Mutations in a nanobody against a GerMN domain-containing protein

The surface this nanobody covers is a stretch of strands and neighbouring loops on a GerMN domain-containing protein from Pseudonocardiaceae. It offers leucine and proline side chains, exposed backbone, and an arginine and a glutamate close together. All structures and outcomes here come from computation, not experiment.

Target sequence: MRRLVVAVVLLVTGCGVRPTDPIAGSPATGALVFLVRNDAVEPVLRATRHQTDPSAALRLLAEGPSEVEQANGYRSEVPREAEPMTIEDTTVTLPIDVTTLSTVAMTQIACTAAAPGPVTLRGGGHTRGPVGCPG

Starting nanobody: QVQLVESGGGLVRPGGSLRLSCAASGSFFRILAMGWYRQAPGKQRELVARILYTGNTDYADSVKGRFTISRDNAKNAVYLQMNSLKPEDTAVYYCNALILGREPAAYWGQGTQVTVSS

Here is the predicted structure of the unmutated complex.
């Protein structure tokens, strides 16, 4: 069984047969992970069989870009040590000191959390935010 | 639930122009990215141009300076102005959109043929 490909807006890796081909009419679904390319935070769709809730998307974010995504110029400023991230309401709790996060990393987390509004980041006895997802 | 409606393809002589349109309809929260990919016979589908919700644009090197992507947020539509067309631009052009609805999803249009005859 061919795994659904293309977690990245620009990545179309399954030549020939696409998730949205006429026979299925089905869009490629998954989790949105916000990565960095050309110094901008961009949405990347990760095809996944996992539940697409905010905690699952944050877990994928902390795993970093795939090899294909890296080849297409995607990177992350979210450290791997940010895992696990949990979200309740609009607060994201991290196991690291949030004062060490770059502004870009905070934006990646806020966008990936897909909360209804800005998020607050908590970790290491510190709080940062609120941080929204621009756009 | 979401549909992409493409238009504007056709046959044109080298040096000519075409304008492609793609509009998203249906129920969704936000369009995160829209643009076009193209596929020539025997080749892999490649990005032509796209525009992100931030307004940032991205172009294939082969079309830079000749093609311009623009967006109309009120109509949930994007337009690709293709100038100085070359035979190498001959391909099926597919609208692509990354849309946030109940869950995030990528959608593809049915494709529109662009033929530039030398």
């Amino acid at each position: 069984m061919r795994r659904l490909v293309v977690a990245v807006v620009l990545l179309v890796t399954g030549c020939g047969v696409r998730p949205t081909d006429p026979i299925a009419g089905s869009p490629a679904t998954g989790a949105l992970v916000f990565l960095v390319r050309n110094d901008a935070v961009e949405p990347v769709l990760r095809a996944t069989r996992h539940q697409t809730d905010p905690s699952a998307a944050l877990r994928l974010l902390a795993e970093g870009p795939s090899e294909v995504e890296q080849a297409n110029g995607y990177r992350s400023e979210v450290p791997r040590e940010a895992e696990p991230m949990t979200i309740e309401d609009t607060t994201v709790t991290l196991p690291i000191d949030v004062t060490t996060l770059s502004t870009v990393a905070m934006t990646q987390i806020a966008c990936t959390a897909a909360a209804p509004g800005p998020v607050t980041l908590r970790g290491g006895g510190h709080t940062r935010g609120p941080v929204g997802c621009p756009g | 639930q979401v549909q992409l409606v493409e238009s504007g393809g056709g046959l044109v002589r080298p040096g000519g122009s075409l304008r492609l349109s793609c509009a998203a309809s249906g129920s969704f929260f936000r369009i995160l990215a829209m643009g076009w990919y193209r596929q020539a016979p025997g080749k892999q589908r490649e990005l032509v141009a796209r525009i992100l919700y931030t307004g940032n644009t991205d172009y294939a090197d082969s079309v830079k300076g000749r093609f311009t992507i623009s967006r109309d947020n009120a109509k949930n539509a994007v337009y690709l102005q293709m100038n100085s067309l070359k035979p190498e631009d001959t391909a099926v052009y597919y609208c692509n959109a990354l849309i946030l609805g109940r869950e995030p999803a990528a959608y593809w249009g049915q494709g529109t043929q662009v033929t530039v005859s030398s």

Residues are numbered sequentially along each chain, not by an antibody scheme. Mutations are always in the binder, and each mutant is compared with the parent, the best design so far.

1. What does p.Asp58Lys/p.Leu98Trp do to the starting design? Result: The mutant ranks far lower, with no reliable pose. In the parent, Asp58 in CDR2 forms a salt bridge with target Arg37, and Leu98 in CDR3 rests against target Leu32, Pro43 and Leu45. Lysine probably repels the arginine, and tryptophan may crowd the hydrophobic patch; either could be responsible.

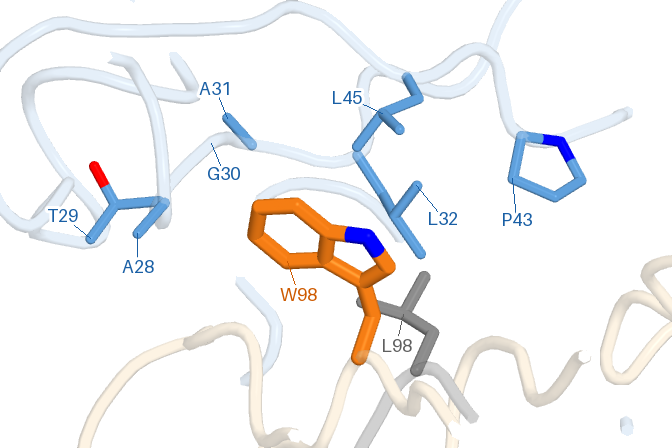
The p.Leu98Trp site near target Leu32, Pro43 and Leu45, with the old side chain gray, the new one orange and target residues blue. Here and below, any dashes link polar atoms that lie close in one sampled model; the text counts only contacts that most of the models share.

2. How does p.Tyr53Phe/p.Pro104Tyr fare? Result: Predicted binding is greatly reduced, and the binder cannot be placed with confidence. Tyr53 in CDR2 touches target Phe34, Pro134 and Gly135 and hydrogen-bonds to the Pro134 backbone. Pro104 in CDR3 lies against target Ala31, Leu32 and Leu45, with a backbone hydrogen bond to Gly30. Losing a hydroxyl or replacing the compact proline ring could each matter.

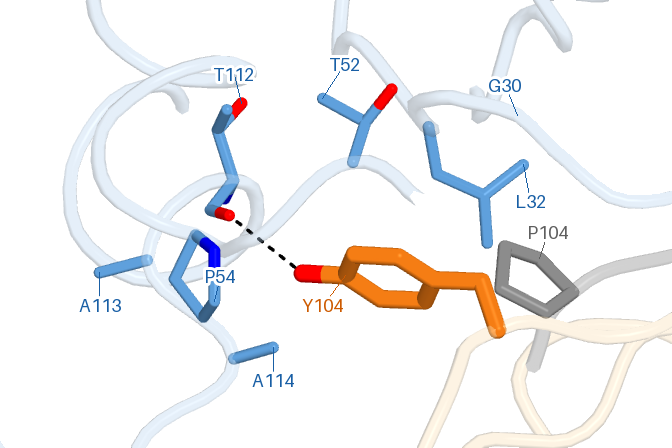
The p.Pro104Tyr site with target Gly30 and Leu32.

3. What about p.Asp58Ser/p.Gly101Ser? Result: Predicted binding is improved, and this becomes the parent. Ser58 trades the salt bridge for hydrogen bonds to target Arg37 and Glu42 and also touches Asn38. The pose shifts, bringing framework Leu47 against target Arg37 and Asn72, while binder Tyr53 leaves target Phe34. A small neutral hydroxyl may suit this spot of mixed charge. CDR3 position 101 has no steady contact before or after, but its contribution cannot be excluded.

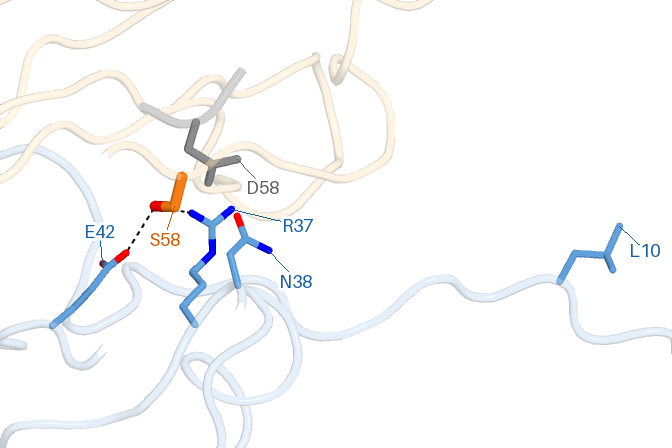
The p.Asp58Ser site with target Arg37, Asn38 and Glu42.

4. What follows from p.Ser58Ala/p.Pro104Gln? Result: The modelled interaction gets much weaker, and no dependable pose emerges. Alanine lacks the hydroxyl that Ser58 offers to target Arg37 and Glu42. Glutamine puts a flexible polar chain where Pro104 meets target Leu32 and Leu45. Both losses are plausible causes.

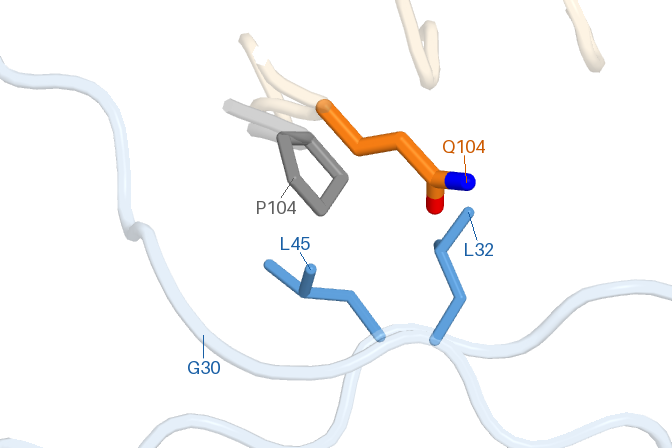
The p.Pro104Gln mutation laid onto the parent's pose, with target Gly30, Leu32 and Leu45.

5. What happens when two CDR2 tyrosines change in p.Tyr53Ser/p.Tyr59Val? Result: The mutant ranks higher, and both mutations are carried forward. Tyr53, which by now touches only target Gly135, gives way to a serine with no steady contact. Position 59 keeps its backbone hydrogen bond to target Asn38 but loses the one to Arg37. Elsewhere, binder Glu103 and Gln110 reach target Gln51 and Ala24, respectively. These contacts do not clearly explain the gain, though neither ring appears essential in this pose.

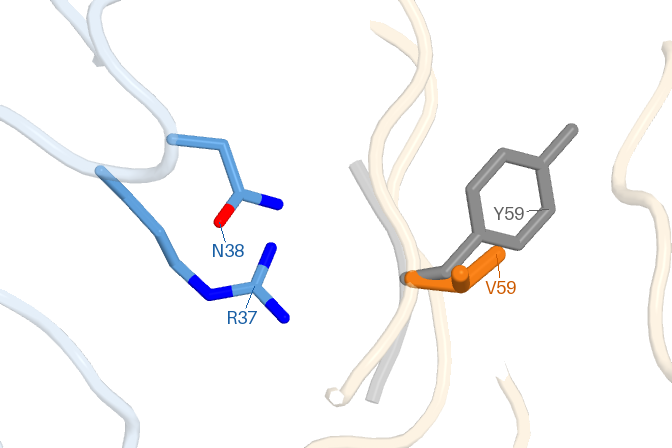
The p.Tyr59Val site with target Arg37 and Asn38.

6. What is the effect of p.Ala106Glu in CDR3? Result: It is predicted to stabilize the complex and joins the parent. Glu106 keeps alanine's backbone hydrogen bond to target Ala28 and adds contact with Leu45. Binder Pro104 also regains target Leu45, and binder Glu103 settles against target Thr29. No salt bridge appears, so the benefit probably comes from the longer side chain improving packing.

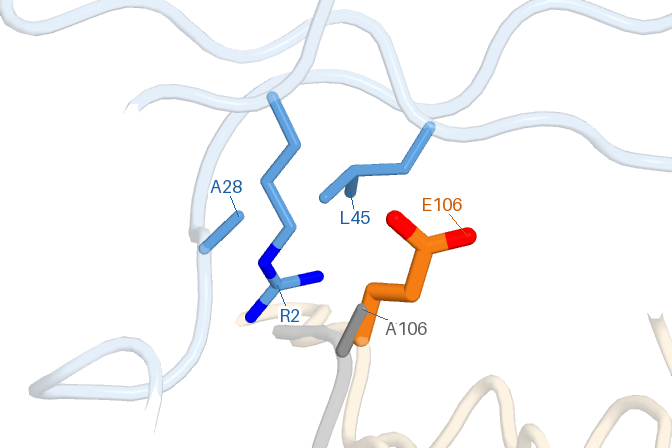
The p.Ala106Glu site with target Ala28 and Leu45.

7. And p.Glu106Tyr at the same position? Result: Predicted binding is sharply reduced. Tyrosine retains the contacts with target Ala28 and Leu45 and adds Asp21. However, the pose shifts, and binder Leu47 loses target Asn72 and Tyr74. The rigid ring may lever the binder away from these framework contacts, where a flexible glutamate can fit.

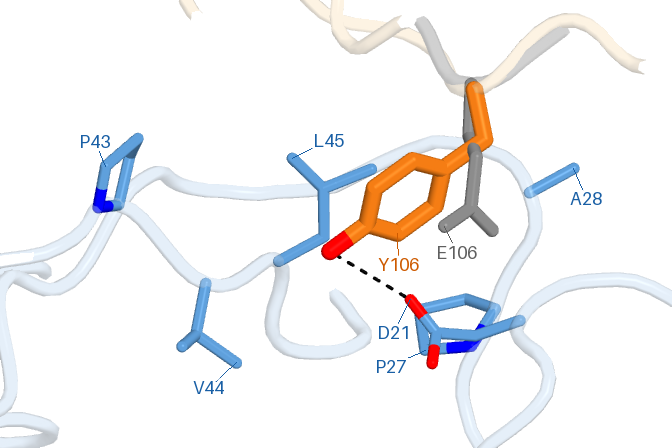
The p.Glu106Tyr site, with the parent laid onto the new pose, near target Asp21, Ala28 and Leu45.

8. Where does p.Arg50Met/p.Tyr107Phe rank? Result: It ranks far lower and yields no trustworthy pose. Arg50 in CDR2 forms a salt bridge with target Glu42 and hydrogen bonds to Tyr74 and the Pro43 backbone, which methionine cannot reproduce. Phenylalanine keeps the ring that CDR3 Tyr107 lays on target Pro27. The arginine is therefore the likelier cause, though this pair cannot prove it.

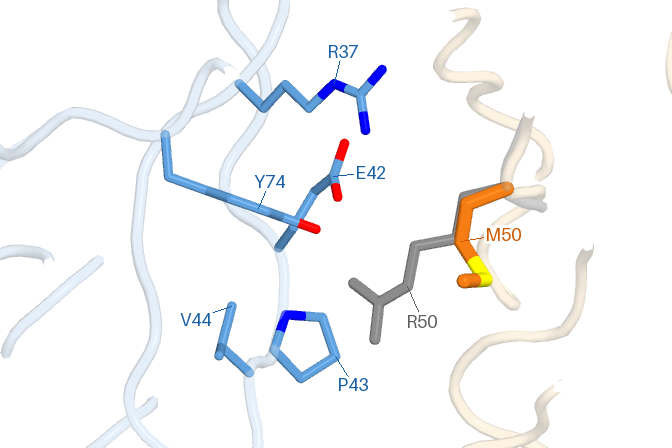
The p.Arg50Met site with target Glu42, Pro43 and Tyr74.

9. How does the complex respond to p.Leu98Lys/p.Ala105Ile? Result: The pair is predicted to destabilize it severely, leaving the pose uncertain. Lysine brings a charge to Leu98's place among target Leu32, Pro43 and Leu45, where burying it would probably be costly. Isoleucine adds a branched side chain where CDR3 Ala105 touches target Pro27, and may share the blame.

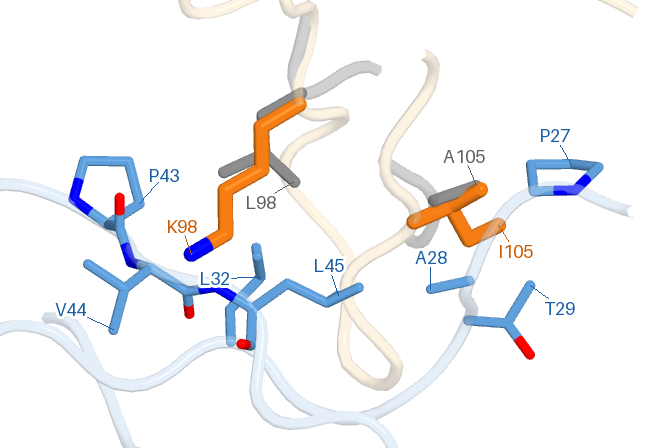
The p.Leu98Lys/p.Ala105Ile mutant laid onto the parent's pose, with target Pro27, Leu32, Pro43 and Leu45.

10. What comes of p.Ser58Arg/p.Val59Leu? Result: The modelled interaction gets far weaker. Arg58 replaces serine's hydrogen bond to target Arg37 with a close approach of two positive charges. Val59 only grazes the target, and Leu59 has no steady contact. The pose shifts, and binder Leu47 loses target Arg37 and Asn72. Repulsion is a reasonable inference, consistent with the Lys58 mutant.

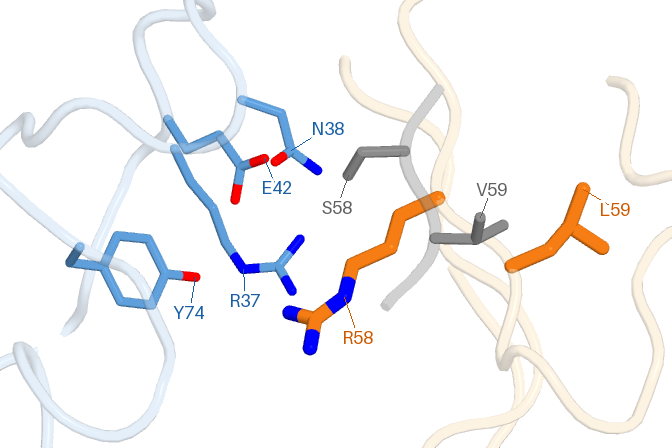
The p.Ser58Arg/p.Val59Leu sites with target Arg37, Asn38 and Glu42.

11. What does p.Leu32Val/p.Pro104Tyr change? Result: Predicted binding is greatly reduced, and the binder adopts a different pose. Its CDR1 residue 32 moves from the target's own Leu32 to Phe34. Tyr104 keeps target Leu32, loses Leu45, and reaches Phe34, Ala114 and the Cys111 backbone. The new contacts apparently fail to make up for the old fit, although neither mutation is isolated.

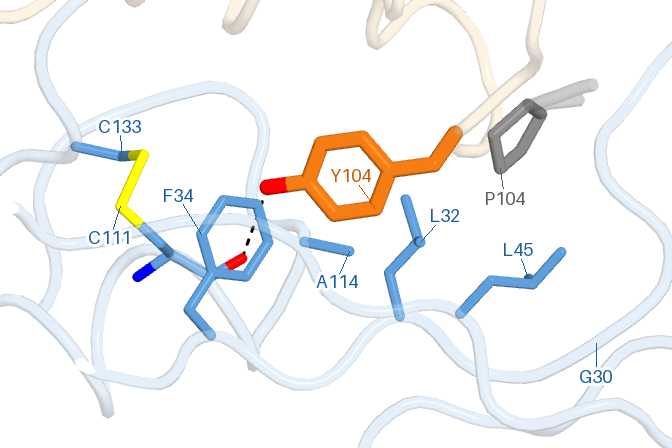
The p.Pro104Tyr site with target Leu32, Phe34, Leu45, Cys111 and Ala114.

12. What does p.Arg50Tyr do by itself? Result: The mutant ranks far lower, with no convincing placement on the target. Tyrosine can form hydrogen bonds but has no positive charge for target Glu42, and it probably cannot bridge the Pro43 backbone and Tyr74 as arginine does. This time the loss traces to position 50 alone.

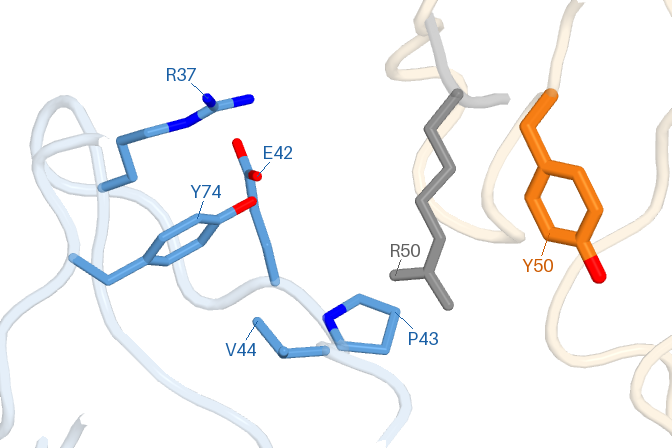
The p.Arg50Tyr site with target Glu42, Pro43 and Tyr74.

13. How does p.Thr54Ser/p.Ala105Tyr compare? Result: Predicted binding is essentially unchanged, so the parent stays. In CDR2, Ser54 gives up threonine's contact with target Gly135. Tyr105 keeps target Pro27 and adds Thr29, which gains a backbone hydrogen bond with binder Pro104 but loses binder Glu103. Position 105 seems to have room for a ring, though gains and losses may cancel.

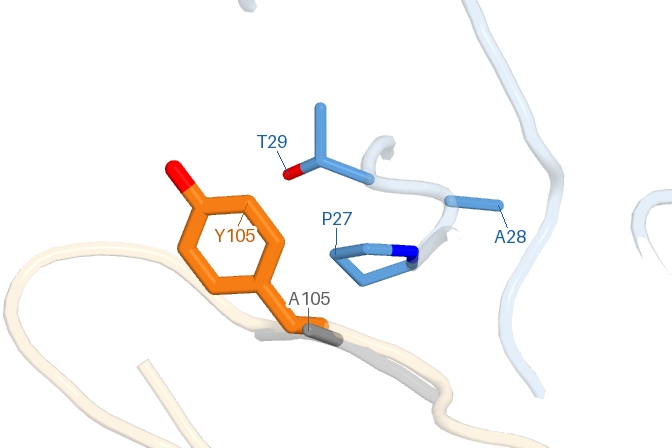
The p.Ala105Tyr site with target Pro27, Ala28 and Thr29.

14. What about p.Arg30Lys in CDR1? Result: The mutant ranks about level with the parent and is not kept. Both side chains are positive and only brush target Gly135, so this peripheral position probably has little to gain or lose from the exchange.

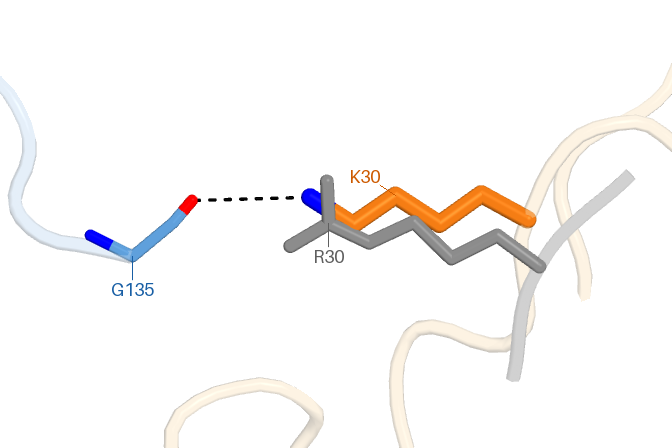
The p.Arg30Lys site with target Gly135.

15. What is the effect of p.Tyr107Glu? Result: The modelled interaction gets weaker. Tyrosine rests on target Pro27, whereas glutamate hardly reaches it. The pose shifts, and binder Pro104 loses target Leu45, although binder Val59 regains a backbone hydrogen bond to target Asn38. Aromatic rings pack well on proline, which probably explains the preference.

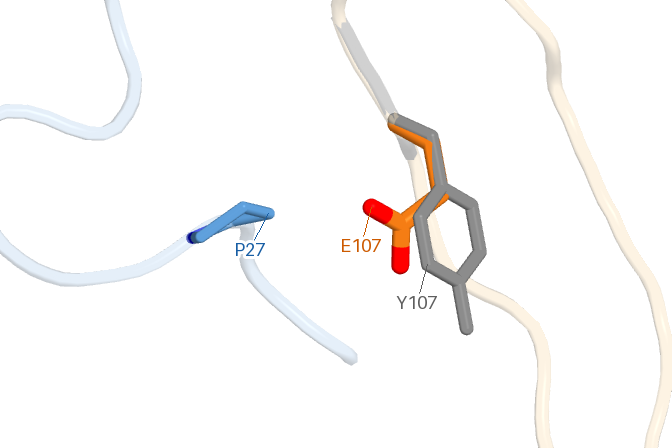
The p.Tyr107Glu site, with the parent laid onto the new pose, beside target Pro27.

The best design is mutant 6, carrying p.Tyr53Ser/p.Asp58Ser/p.Tyr59Val/p.Gly101Ser/p.Ala106Glu. It ranks far higher than the start, and its interface is predicted with confidence.

Final nanobody: QVQLVESGGGLVRPGGSLRLSCAASGSFFRILAMGWYRQAPGKQRELVARILSTGNTSVADSVKGRFTISRDNAKNAVYLQMNSLKPEDTAVYYCNALILSREPAEYWGQGTQVTVSS

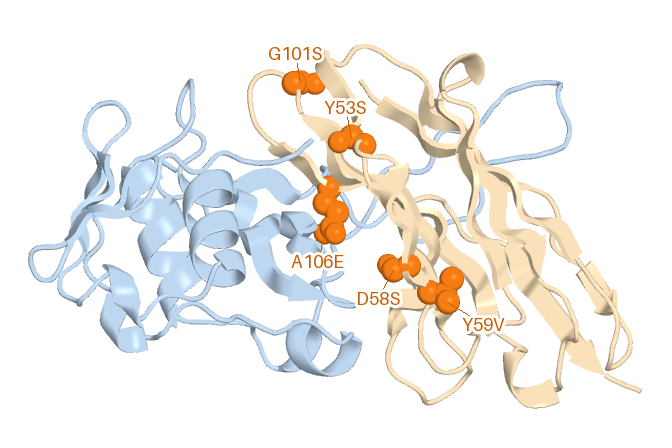
The final complex, with the target pale blue, the binder pale orange and side chains that differ from the start as orange spheres.

What, then, does this target want? On its polar side, the predictions favor binder Arg50 against target Glu42, Pro43 and Tyr74, a small hydroxyl at binder 58 beside target Arg37, and a pose that keeps framework Leu47 on target Arg37, Asn72 and Tyr74. On its hydrophobic side, they favor binder Leu98 and Pro104 over target Leu32 and Leu45, a flexible glutamate at binder 106 with its backbone bonded to target Ala28, and tyrosine at binder 107 on target Pro27. Binder positions 30, 53, 54 and 105 appear more permissive.

Single mutations argue against tyrosine at binder 50 or 106 and glutamate at 107. With less certainty, because they come only in pairs, the predictions also disfavor positive charge at binder 58, charge or extra bulk at 98, and replacing the proline at 104.